The target is large ribosomal subunit protein eL14, modelled with this sequence: MTAIEVGRICVKATGREAGKRCVIVDLADKSFVLVTGPKSVTGVRRRRANINHVEPLQDKVEIKRGATDEEVAEALKKLEKQKK

The starting binder is a nanobody: QVQLQESGGGLVQAGGSLRLSCTVSGRIDSDDFMGWFRQAAGKGREFVAAMVWGGSTTYHTDSVKGRFTISKDSAKNTMYLQMNSLKPEDTAVYYCAHDNFGYLIKAVGEYDNWGQGTQVTVSS

Folding the sequences together gives this model.
């Protein structure tokens, strides 16, 4: 089962960024998380997102709360190599 | 590597319906992207619809919203595209595509595996 947590990979479900992958980097409150693509990788800017507007995937990356966009990008590259 | 086979194309009059199928040989993981793309004569492939295999959200290009519906049957490893209210501009070769790790579900360049395509021709 997928959980809303730091490191969770998601796909934006709605809005201008719909269909773009992002990663949860912080838990703002019960309804909102902080996500990043980061922009350089997926085009998703670092921002708050409503949990109903993202679909969590089974994969996650190993990052600390508040990880920088550079750290997230590196974690995604590592996961991509493992998948491919 | 998965292999993809489309079926269900054909000739239909405007306003008609077709259902395309894409059967996948090989393993599809829940996070994999599956998509439908189409290529009209003289044009590049363009996004039609997609889904994350284990997800509940589907994505459609604006020109097909309300007319086309992507769906799946996990037990048969098969993805579908129900095409209703077909228009002549829907005429194209339709391809199914798969990717085991992608960032952009709507982007043609993200998909590593492609079927050979099925022709859909909509007459006026």
């Amino acid at each position: 089962m997928t959980a809303i947590e730091v490191g969770r990979i998601c796909v934006k479900a709605t809005g201008r960024e719909a269909g773009k992958r992002c990663v949860i980097v912080d838990l703002a409150d019960k309804s909102f998380v902080l996500v990043t693509g980061p922009k350089s990788v997926t085009g998703v800017r670092r921002r708050r997102a409503n949990i109903n507007h993202v679909e969590p995937l089974q994969d996650k990356v190993e990052i600390k709360r508040g990880a920088t966009d550079e750290e997230v990008a590196e974690a995604l590259k590592k996961l991509e190599k493992q998948k491919k | 590597q998965v292999q993809l086979q489309e079926s269900g194309g054909g000739l239909v009059q405007a306003g008609g319906s077709l259902r395309l199928s894409c059967t996948v040989s090989g393993r599809i993981d829940s996070d994999d992207f599956m998509g439908w793309f189409r290529q009209a004569a003289g044009k590049g492939r363009e996004f039609v619809a997609a889904m994350v295999w284990g997800g509940s959200t589907t994505y459609h290009t604006d020109s097909v919203k309300g007319r086309f519906t992507i769906s799946k049957d996990s037990a048969k490893n098969t993805m579908y595209l129900q095409m209703n209210s077909l228009k002549p501009e829907d005429t194209a070769v339709y391809y199914c595509a798969h990717d085991n790790f992608g960032y952009l579900i709507k982007a043609v360049g993200e998909y590593d595996n492609w079927g050979q395509g099925t022709q859909v021709t909509v007459s006026s």

The site spans target strands and loops at V11–A13, A18–R21 and E55–D59, plus helical patches at V41–T42 and L76–K83. The binder's CDR1 lies against target L57–D59, its CDR2 meets E55 and A13, and its CDR3 runs along G19–R21 and reaches the helices. Numbering is sequential along each chain and follows no antibody scheme.

All structures and effects here are computed, and none has been confirmed by experiment. Each mutant is compared with the parent, the best design so far, and mutations are always in the binder.

What do D99P and L104I do in CDR3? D99 only grazes target K84, while L104 rests on target K20 and T42.

Result: Predicted affinity increases, and this mutant becomes the parent. P99 has no stable contact, and I104 keeps leucine's partners. Binder D31 and F33 now reach target R21, though other contacts go, including binder D112's salt bridge to target K84. The loop may settle differently, but neither mutation can be credited alone.

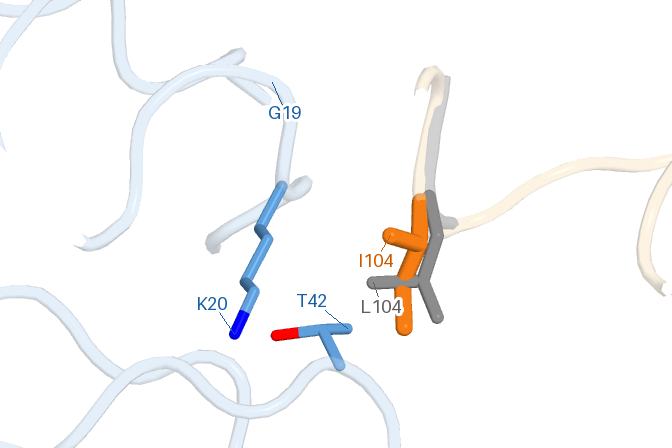
L104I is shown with the old side chain in gray, the new one in orange, and target G19, K20 and T42 in blue. Dashes in these pictures mark polar contacts in a single prediction; the description keeps to bonds found in a majority of the models.

How about I104Y with K106I? I104 sits against target K20 and T42, and K106 brushes target A18.

Result: The mutant ranks worse. Y104 trades target T42 for G19, and I106 finds no lasting partner. The ring may fit poorly, or losing the lysine may matter.

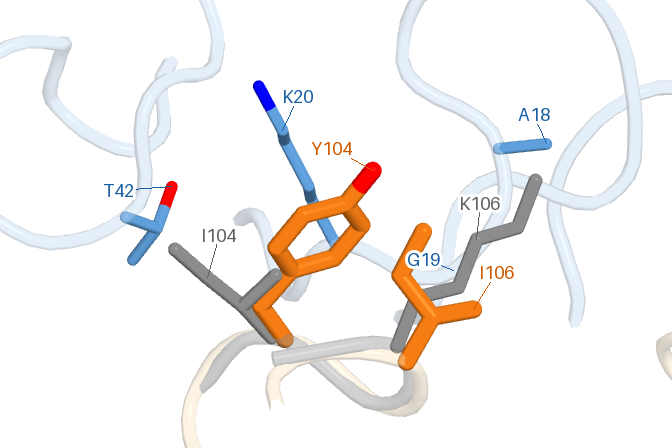
I104Y and K106I appear with target A18, G19, K20 and T42.

What if D31E and V52I each add a carbon? In CDR1, D31 lies against target L57 and Q58 and hydrogen-bonds to the backbone of Q58 and D59. In CDR2, V52 skims target V11 and L57.

Result: The pair is computed to be strongly unfavorable. E31 adds a salt bridge to target K83 and I52 packs more closely, but binder S56 loses a hydrogen bond to target E55, and binder Y59 leaves target A13. The larger side chains may nudge CDR2 out of place.

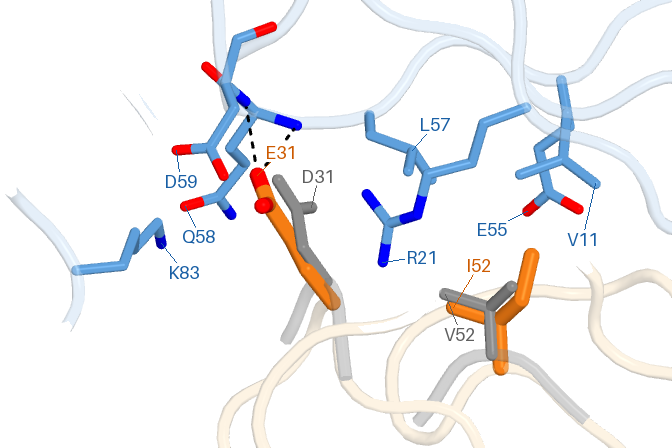
D31E and V52I are drawn with target V11, L57, Q58, D59 and K83.

What happens with S56E and I104S? S56, in CDR2, hydrogen-bonds to target E55 through both backbone and side chain, and I104 covers target K20 and T42.

Result: Predicted affinity is essentially unchanged. E56 keeps only the backbone bond, and S104 makes just glancing contact. Unless the effects cancel, neither original side chain seems essential.

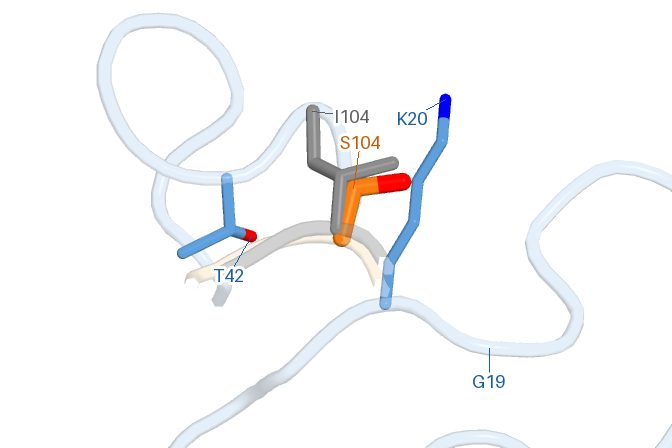
I104S is shown beside target G19, K20 and T42.

What does Y59S do alone? This CDR2 tyrosine lies across target A13, A18 and G19 and hydrogen-bonds to the backbone of target K12.

Result: Predicted affinity decreases sharply. S59 holds none of these contacts, and binder T57 loses target A13. Small residues such as alanine and glycine leave a shallow surface that a ring can cover, and serine is probably too short to reach it.

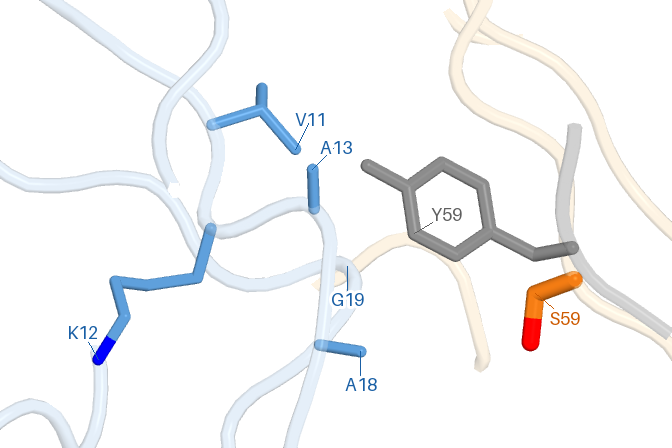
Y59S appears with target K12, A13, A18 and G19.

How do S56T and I104M fare together? S56 bonds to target E55, while I104 touches target K20 and T42.

Result: The predicted effect is neutral. T56 retains a hydroxyl and both bonds to target E55, and M104 keeps target T42 while releasing K20. Both positions appear to have some latitude.

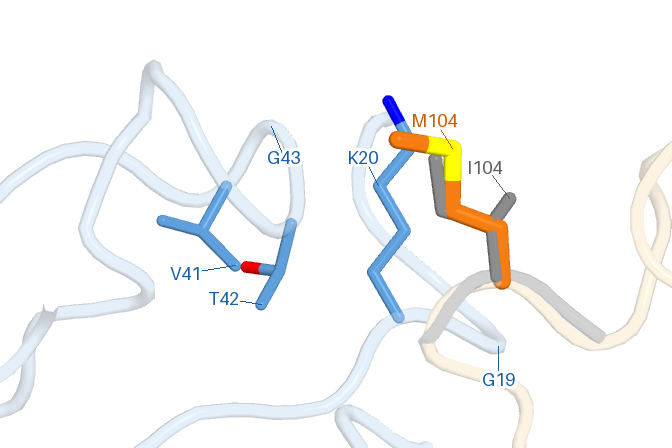
I104M is drawn with target K20, V41 and T42.

And Y59G? It removes the side chain that spans target K12, A13, A18 and G19.

Result: This mutant ranks far worse. G59 makes no persistent contact, and binder T57 shifts from target A13 to V11. As with serine, the likely cost is the missing ring and its hydrogen bond.

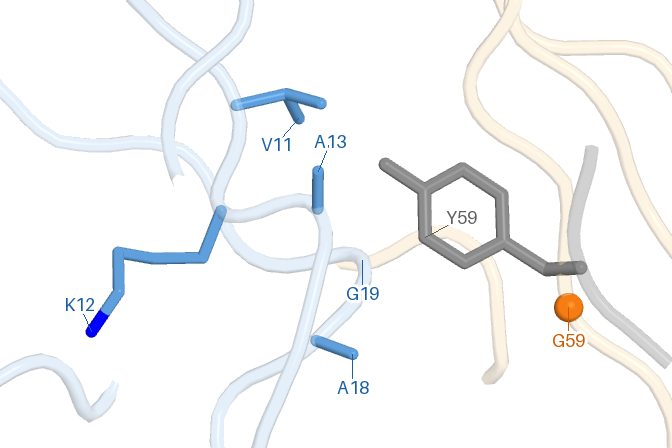
Y59G is shown with target V11, K12, A13, A18 and G19.

What about D31S with G55N? D31 fits against target L57–D59, whereas G55, in CDR2, hardly reaches target E55.

Result: The predicted effect is strongly negative. S31 hydrogen-bonds to target D59 but gives up aspartate's packing and its bonds to the target backbone. N55 grazes target P56 and L57, and binder S56 loses both bonds to target E55. Either mutation could be responsible, since glycine can also matter for a turn's shape.

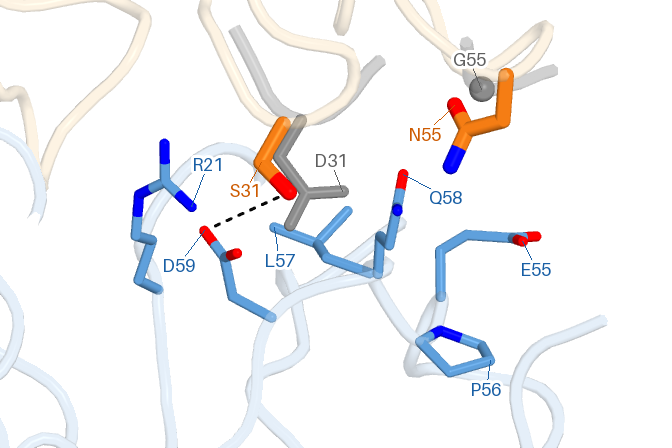
D31S and G55N appear with target E55, P56, L57, Q58 and D59.

How does the interface respond to Y59W and K106D? Y59 covers target A13, A18 and G19, and K106 lightly touches A18.

Result: Predicted affinity decreases. W59 keeps tyrosine's partners and adds target V11, D106 stays peripheral, and binder F101 loses target L79. The contacts offer no clear explanation, and either the bigger ring or the reversed charge may be involved.

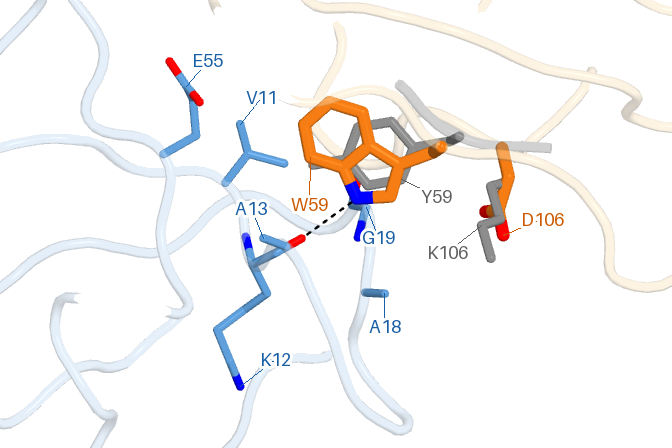
Y59W and K106D are drawn with target V11, K12, A13, A18 and G19.

What does S56T do by itself? The serine's partner is target E55.

Result: The mutant ranks level with the parent. T56 preserves both hydrogen bonds, so its extra methyl group seems harmless. This also suggests that I104M was close to neutral in the earlier pair.

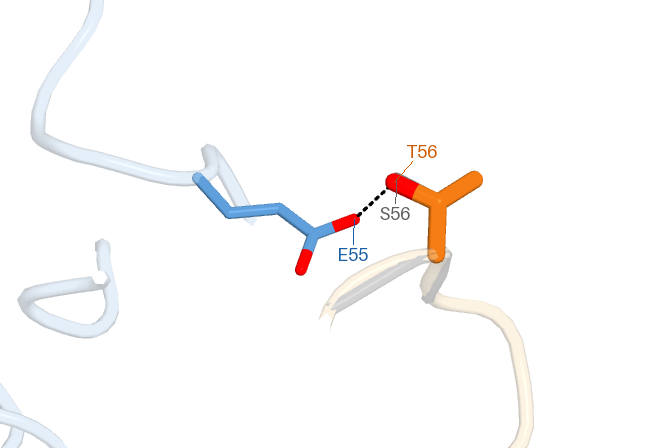
S56T is shown next to target E55.

What follows from Y103W and I105H in CDR3? Y103 nestles among target R21, V41, T42 and L76 and hydrogen-bonds to target E80. I105 rests on target G19.

Result: The combination is computed to be highly unfavorable. Both positions keep their packing and their backbone pairing with the target strand, and H105 adds a bond to the backbone of target G19. However, W103 lacks the bond to target E80, and binder Y59 loses target A13. The missing hydroxyl is a plausible cause, as is the more polar histidine.

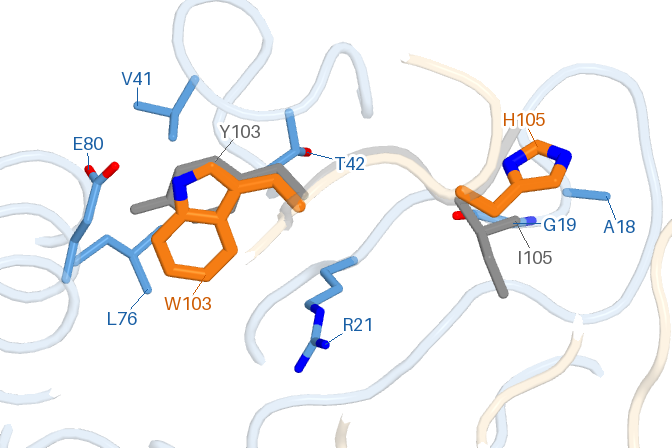
Y103W and I105H appear with target G19, R21, V41, T42, L76 and E80.

What if D31E is paired with I104V? D31 bonds to the backbone of target Q58 and D59, and I104 contacts target K20 and T42.

Result: Predicted affinity decreases steeply. E31 loses its hold on target Q58, and V104 keeps only target K20. Since position 104 has tolerated serine and methionine, and both D31E mutants fare badly, the longer acid is the likelier cause.

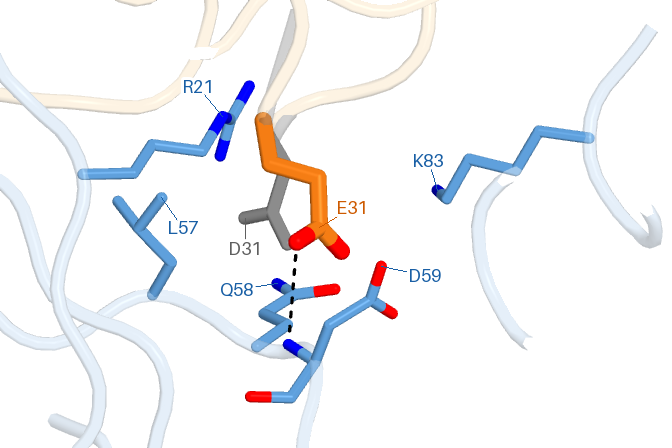
D31E is drawn with target R21, L57, Q58 and D59.

How does P99T compare? The proline in CDR3 has no regular partner on the target.

Result: The predicted effect is positive, and this mutant becomes the parent. T99 hydrogen-bonds to target K84, and binder N100 to the backbone of target K83. Binder F33 and V52 regain target V11 and L57, while CDR1 loses target R21 and binder I104 loses target T42. Threonine's hydroxyl and freer backbone probably help the loop engage the end of the target helix.

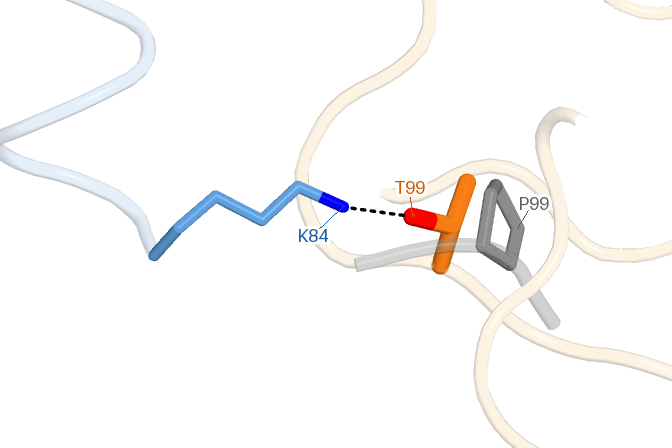
P99T is shown with target K84.

What does I104A do? In this parent, I104 leans only on target K20.

Result: Predicted affinity stays about the same. A104 merely brushes target G19 and K20, again suggesting that packing here contributes little.

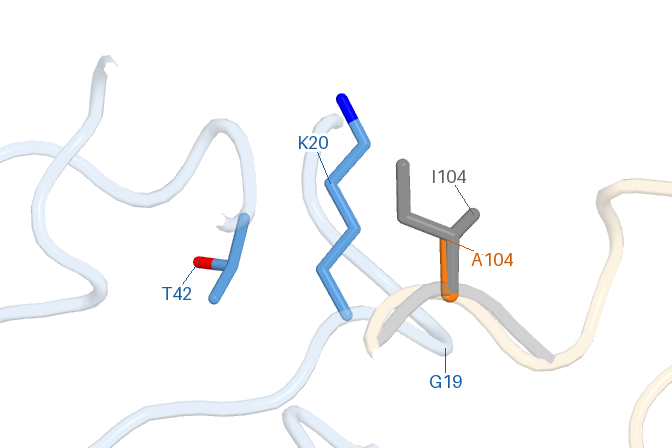
I104A appears beside target G19, K20 and T42.

What about reversing a charge with D31R? D31 packs against target L57 and Q58 and bonds to the backbone there, close to the like charge of target D59.

Result: The mutant ranks much worse. R31 forms a salt bridge with target D59 but loses the packing and the backbone bonds. Aspartate's close fit apparently matters more than pairing opposite charges.

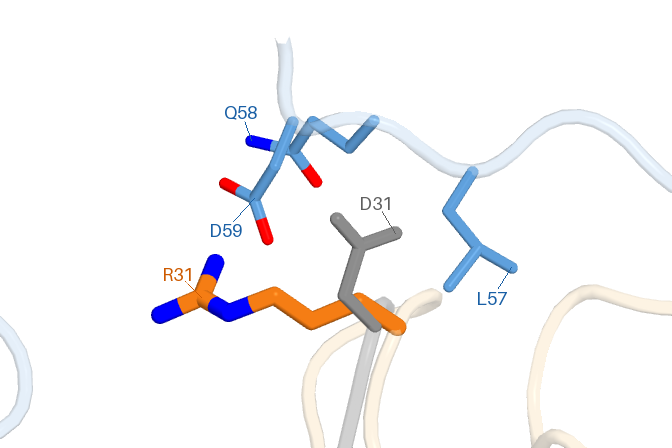
D31R is drawn with target L57, Q58 and D59.

How does Y59D fare? The tyrosine still bonds to target K12 and covers target A13, A18 and G19.

Result: The mutation is computed to be unfavorable. Binder D59 only skims target A18, and binder T57 again loses target A13. A short, charged side chain seems a poor match for this largely nonpolar patch.

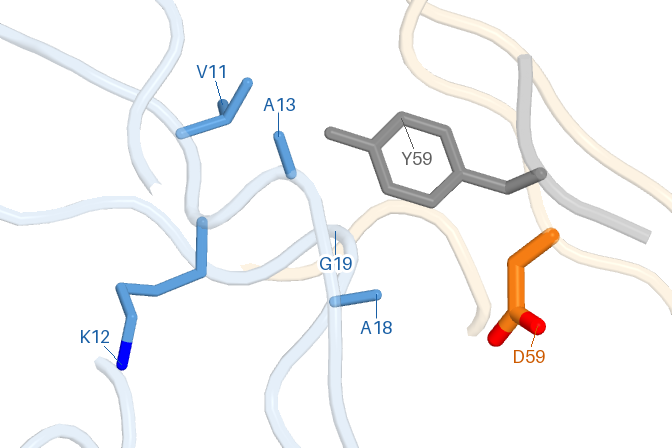
Y59D is shown with target K12, A13, A18 and G19.

The best design carries D99T, reached by way of proline, and L104I. It ranks far better than the start, and its interface is predicted with confidence.

Its sequence is: QVQLQESGGGLVQAGGSLRLSCTVSGRIDSDDFMGWFRQAAGKGREFVAAMVWGGSTTYHTDSVKGRFTISKDSAKNTMYLQMNSLKPEDTAVYYCAHTNFGYIIKAVGEYDNWGQGTQVTVSS

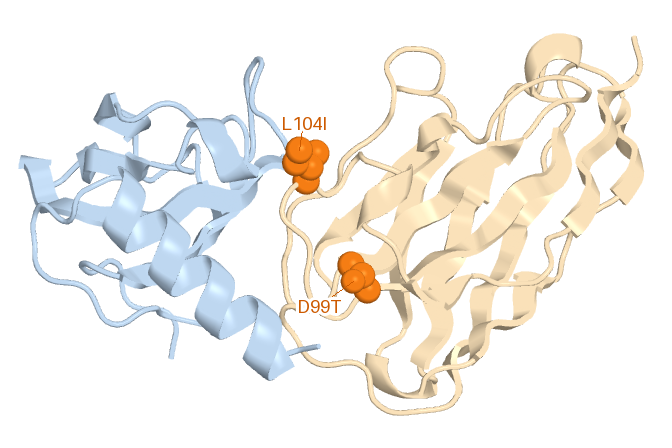
The final complex shows the target in pale blue and the binder in pale orange, with the D99T and L104I side chains as orange spheres.

For this target, the predictions favor a binder that engages exposed backbone with side chains of the right length. They favor aspartate at binder position 31, against target L57–D59, and tyrosine at 59, covering target A13, A18 and G19 while bonding to K12. In CDR3, they favor threonine at 99, bonded to target K84, and keeping Y103 and I105 along the target strand, although those two were only changed together. Binder T57 and F101 also make close contacts but were never varied.

Binder positions 56 and 104 look permissive, with threonine or glutamate at 56 and alanine, serine or methionine at 104 all appearing in neutral mutants. The predictions argue against small residues at 59 and arginine at 31. On the less direct evidence of paired mutations, they also disfavor glutamate or serine at 31, tryptophan at 59 or 103, tyrosine at 104 and histidine at 105.